# Reshaping an antibody interface against a nuclear transport factor 2 family protein

The target was a nuclear transport factor 2 family protein from Actinomycetes. Its site was largely helical and rich in arginine, bordered by strand and loop residues.

Target sequence: MADAYDVTHARVNRASVLAVFRAAYEAGDLAGLVRLLHPDAVYVTDGGGKVSAARKLIHGGERIAAVMVRTGRQWHPDRIDFAEVGGELALMFYREGRVYSVDTVQITDGLITAYRRVINPDKLVRV

Starting antibody Fv: VH: EVQLQQSGAELVRAGSSVKMSCKASGYTFTSYFMNWVKQRPGQGLEWIGYIEPADGYTKYNEKFKGKTTLTVDKSSSTAYMQLRSLTSEDSAVYFCAREEYDDYSTTLDYWGQGTTLTVSS VL: DIQMTQTTSSLSASLGDRVTISCRASQDLLGFLNWYQQKPDGTVSLLIYYASNLHSGVPSRFSGSGSGTDYSLTISNLEQEDIATYFCQQVLIDPWTFGGGTKLEIK

All structures and binding outcomes here were computed predictions, not measurements. Binder residues carry H: (heavy) or L: (light), target residues have no prefix, and numbering is sequential along each chain. Each mutant was built from, and compared with, the best design so far, called the working design.

## H:Y57F and H:D102S

H:Tyr57 in CDR-H2 rested against His76, while the backbone of H:Asp102 in CDR-H3 hydrogen-bonded to Arg70. Following H:Y57F and H:D102S, the binder was predicted to bind far less tightly. No reliable pose emerged, and the effects of losing the tyrosine hydroxyl and the aspartate charge could not be separated.

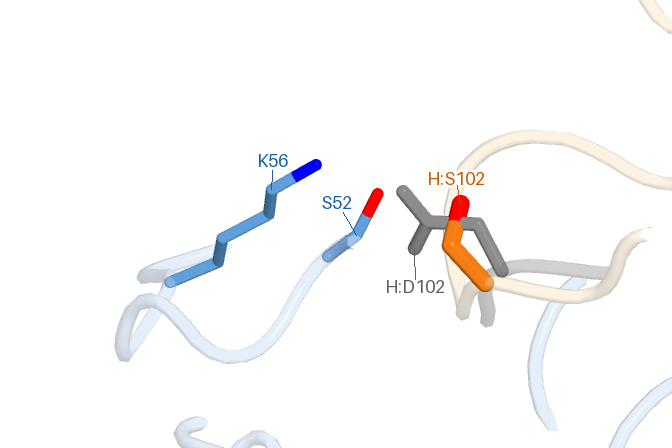
H:D102S is shown with Ser52 and Lys56, with the old side chain gray, the new one orange and target residues blue. Dashes in these pictures mark polar contacts in a single prediction; the discussion ignores those that don't recur across predictions.

## H:Y101F

H:Tyr101 in CDR-H3 lay against Arg70 and Gln74. When H:Y101F was applied, computed binding stayed about flat, so the starting design remained. Phenylalanine kept both contacts and added Thr71, and H:Asp103 gained a hydrogen bond to Thr45. The hydroxyl appeared dispensable.

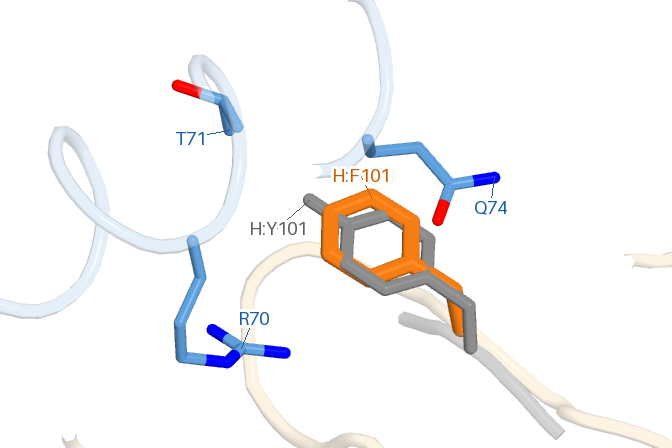
H:Y101F is shown with Arg70, Thr71 and Gln74.

## H:F33R and H:D55K

H:Phe33 in CDR-H1 touched Gln74, and H:Asp55 in CDR-H2 formed a salt bridge with Arg95 while sitting near the like-charged Glu96. H:F33R with H:D55K was predicted to be a large setback. The mutant could not be placed with confidence. Added positive charge may have suited this arginine-rich surface poorly, though neither replacement was tested alone.

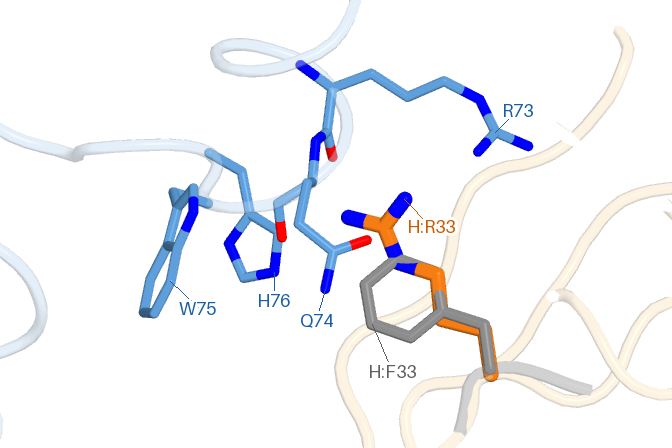
H:F33R is superimposed on the earlier pose beside Arg73, Gln74, Trp75 and His76.

## H:Y57D

H:Y57D exchanged the ring against His76 for a short carboxylate. Modelled engagement of the target waned sharply, leaving no trustworthy pose. Because this replacement came alone, it implicated H:Tyr57 directly, perhaps because aspartate could not supply a broad face for the histidine.

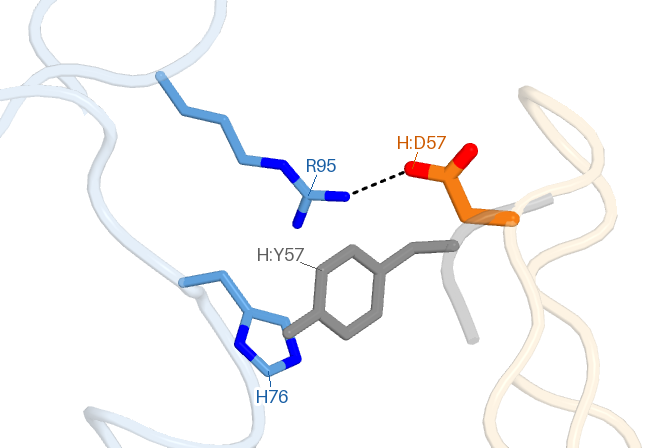
H:Y57D is shown with His76 and Arg95.

## H:Y57H and H:Y101S

H:Y57H altered the ring beside His76, and H:Y101S removed the one lying on Arg70 and Gln74. The complex showed severely impaired binding in the prediction, and its geometry was uncertain. Reduced packing at either position could have been responsible.

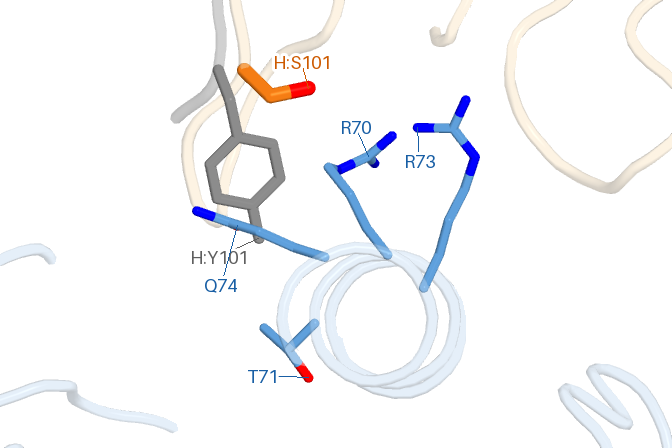
H:Y101S is shown with Arg70, Thr71, Arg73 and Gln74.

## H:F33T and L:L92W

H:Phe33 contacted Gln74, while L:Leu92 in CDR-L3 nestled against the target's Leu30 and Ala66. Following H:F33T and L:L92W, the binder was expected to hold the target far less tightly. No convincing arrangement was found. Threonine may have left a gap, or tryptophan may have crowded the helices.

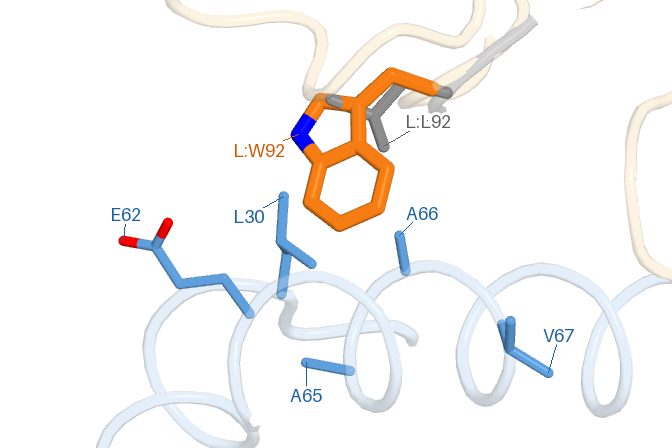
L:L92W is superimposed on the earlier pose beside the target's Leu30, Glu62, Ala65, Ala66 and Val67.

## L:F32Y

L:Phe32 in CDR-L1 covered Ala66 and Arg70. With L:F32Y applied, predicted binding went up, and this mutant became the working design.

Tyrosine preserved the packing and added a hydrogen bond to Arg70. Elsewhere, L:Ile93 reached the target's Leu30, and H:Tyr104 lost its hydrogen bond to the Lys56 backbone. The gain plausibly came from offering arginine a polar partner without giving up the ring, although that bond did not persist in later models.

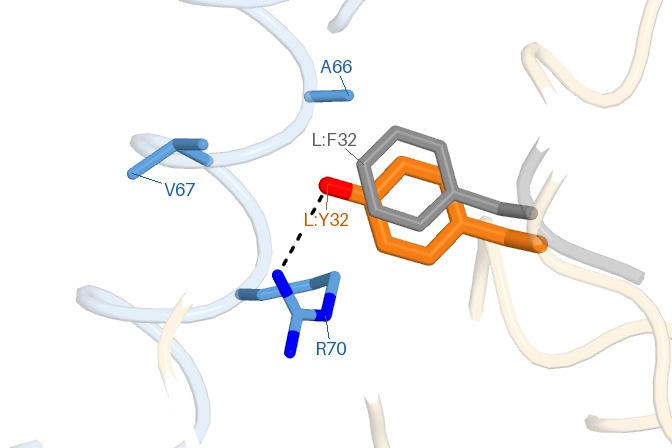
L:F32Y is shown with Ala66, Val67 and Arg70.

## H:Y101F and L:W96Q

H:Tyr101 lay on Arg70 and Gln74, and L:Trp96 in CDR-L3 leaned on Arg73. H:Y101F with L:W96Q was a predicted improvement, and both replacements were carried forward.

Phenylalanine again added Thr71, whereas glutamine only grazed Arg73. The earlier neutrality of H:Y101F pointed toward L:W96Q or the combination, but the background had changed. The contacts did not explain the gain.

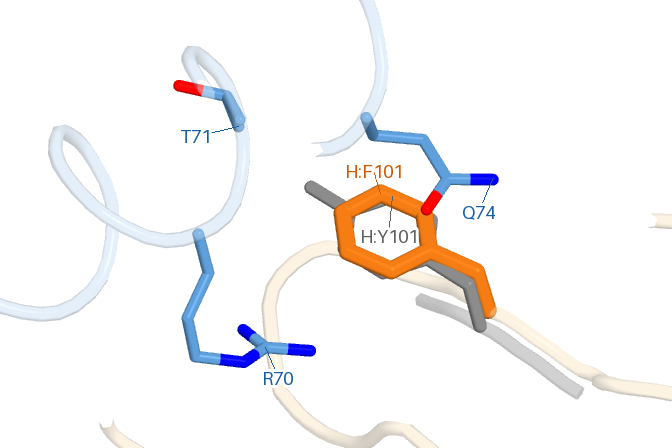
H:Y101F is shown with Arg70, Thr71 and Gln74.

## H:F101P and L:Y32D

H:Phe101 spanned Arg70, Thr71 and Gln74, while L:Tyr32 covered Ala66 and Arg70. Following H:F101P and L:Y32D, the modelled complex showed impaired binding, and the pair was dropped.

Aspartate formed salt bridges with Arg63 and Arg70, but proline scarcely reached Gln74. The backbones of H:Asp102 and H:Ser105 released Arg70, the former bonding to Gln74 instead. The new interactions apparently could not repay the loss of ring packing and backbone bonds around Arg70.

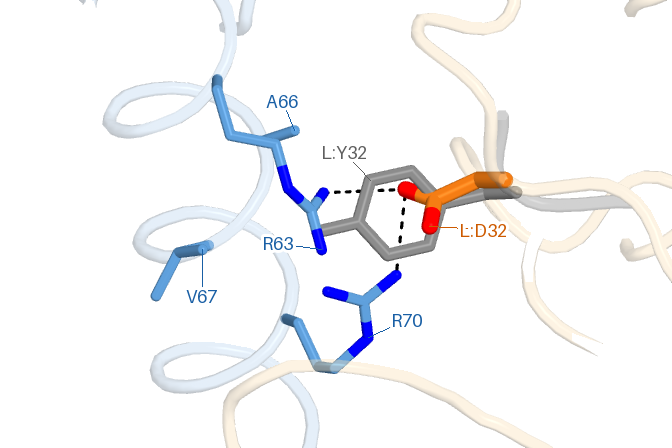
L:Y32D is shown with Arg63, Ala66, Val67 and Arg70.

## H:E52N and H:T106I

H:Glu52 in CDR-H2 hydrogen-bonded to His76 and paired with Arg95, while H:Thr106 in CDR-H3 hydrogen-bonded to Arg70. Following H:E52N and H:T106I, the binder was predicted to bind more tightly and became the working design.

Asparagine kept the His76 bond without the salt bridge, and isoleucine settled against Arg73. The pose shifted, and H:Tyr104 gained packing on Val67 and Thr71 and a backbone bond to Arg70. Meanwhile H:Phe101 left Thr71, and H:Asp102 and H:Asp103 lost their backbone bonds to Arg70. Better seating of CDR-H3 may have outweighed the losses, but neither replacement could be credited alone.

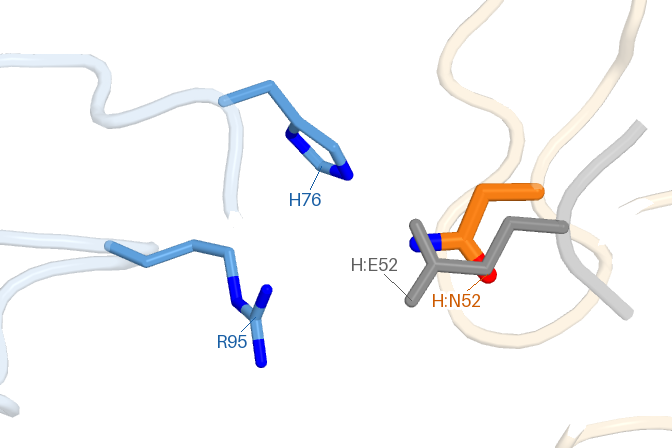
H:E52N is shown with His76 and Arg95.

## H:D55W and L:V91T

H:Asp55 now sat near Glu96 without its Arg95 salt bridge, and the backbone of L:Val91 in CDR-L3 bonded to Arg70. H:D55W with L:V91T was computed to be roughly a wash and was not kept. Tryptophan lay against Arg95 and hydrogen-bonded to Glu96, while threonine retained the backbone bond and added another to Arg70. These extra contacts brought no evident net benefit.

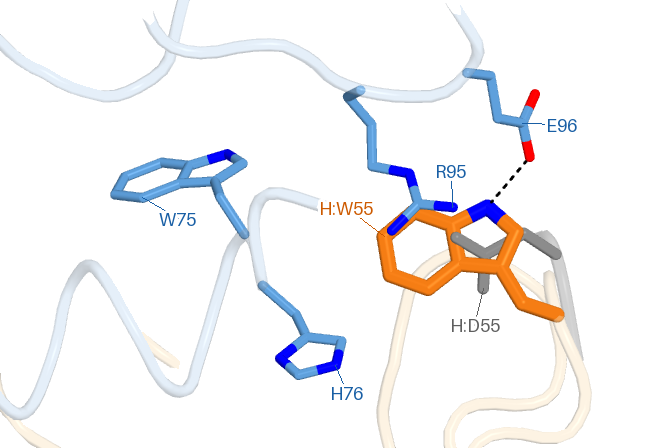
H:D55W is shown with Trp75, His76, Arg95 and Glu96.

## H:D55W and H:Y57N

H:D55W replaced the acid near Glu96, and H:Y57N removed the ring against His76. Predicted engagement fell steeply, with no dependable pose. This fitted a need for H:Tyr57, although the tryptophan could also have contributed.

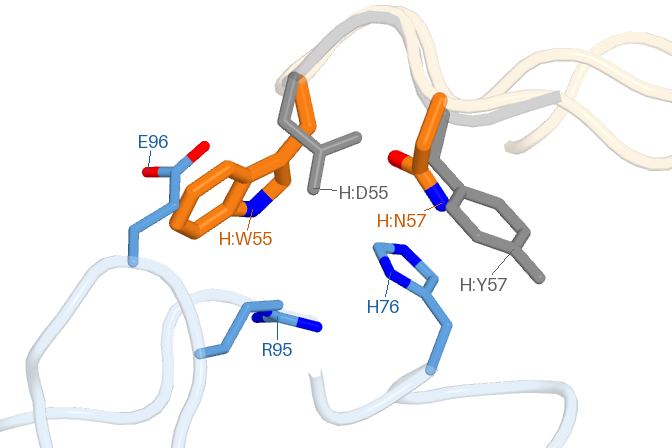
H:D55W and H:Y57N are superimposed on the earlier pose beside His76, Arg95 and Glu96.

## H:D55W

H:D55W alone removed the negative charge near Glu96. The complex showed greatly impaired predicted binding. Tryptophan touched Arg95 and Val125 without bonding to Glu96, while H:Asn52 lost its His76 bond and H:Tyr104 left Ile58.

The bulky ring may have disturbed the interface. By comparison, L:V91T seemed to have offset that cost earlier, though it was never tested alone.

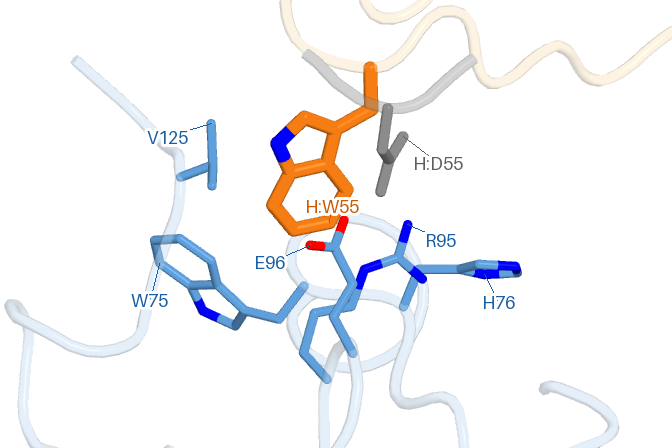
H:D55W is shown with Trp75, His76, Arg95, Glu96 and Val125.

## L:L92W

L:Leu92 touched the target's Leu30 and bonded through its backbone to Arg70. When L:L92W was applied alone, computed binding went far down, and no credible pose remained. Both mutants carrying this tryptophan fared badly, suggesting too little room for an indole.

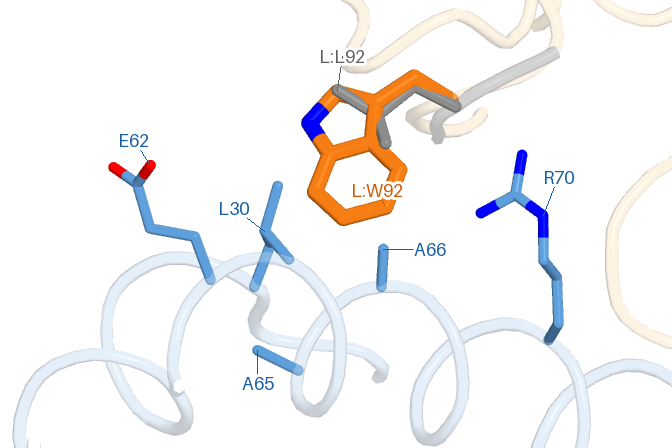
L:L92W is superimposed on the earlier pose beside the target's Leu30, Glu62, Ala65, Ala66 and Arg70.

## H:S31N

H:Ser31 in CDR-H1 had no consistent contact with the target. H:S31N was predicted to make little difference and was not retained. Asparagine found no lasting partner either, as expected of a peripheral position.

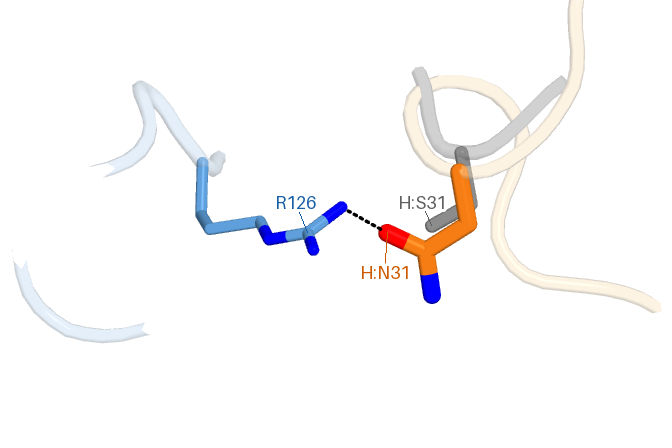
H:S31N is shown with Arg126.

## The final design and what the target favored

The best design carried H:E52N, H:Y101F, H:T106I, L:F32Y and L:W96Q. Its interface was confidently modelled, and its predicted binding was far better than at the start.

Final sequence: VH: EVQLQQSGAELVRAGSSVKMSCKASGYTFTSYFMNWVKQRPGQGLEWIGYINPADGYTKYNEKFKGKTTLTVDKSSSTAYMQLRSLTSEDSAVYFCAREEFDDYSITLDYWGQGTTLTVSS VL: DIQMTQTTSSLSASLGDRVTISCRASQDLLGYLNWYQQKPDGTVSLLIYYASNLHSGVPSRFSGSGSGTDYSLTISNLEQEDIATYFCQQVLIDPQTFGGGTKLEIK

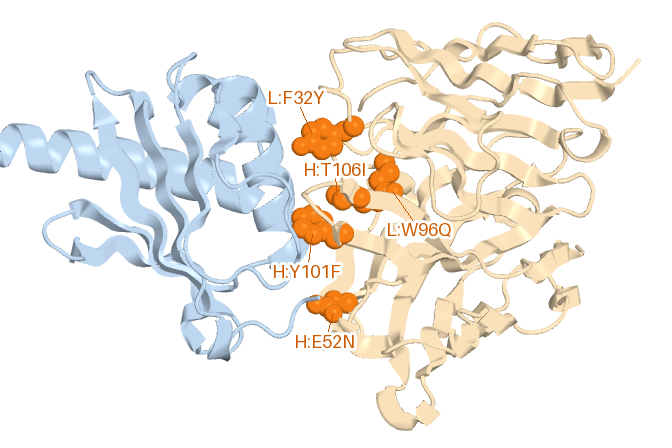
The final complex is shown with the target pale blue, the binder pale orange and side chains that differ from the start as orange spheres.

The predictions favored a binder that surrounded Arg70 and Arg73. Arg70 took aromatic packing from L:Tyr32 and H:Phe101, with backbone hydrogen bonds from H:Tyr104, L:Val91 and L:Leu92. Arg73 took carboxylates from H:Glu99 and L:Asp94 and packing from H:Tyr50 and H:Ile106, with no apparent need for tryptophan at L:96.

Around that core, they favored rings at H:33 against Gln74 and at H:104 against Ile58, Val67 and Thr71, with aliphatic side chains at L:92 and L:93 against the target's Leu30. His76 was served by a hydrogen-bonding side chain at H:52 and by H:Tyr57. Every mutant lacking that tyrosine fared far worse, although only H:Y57D isolated the position.

The predictions argued against tryptophan at L:92 or on its own at H:55, against the paired positive charges at H:33 and H:55, and against giving up both rings on Arg70, even in exchange for salt bridges.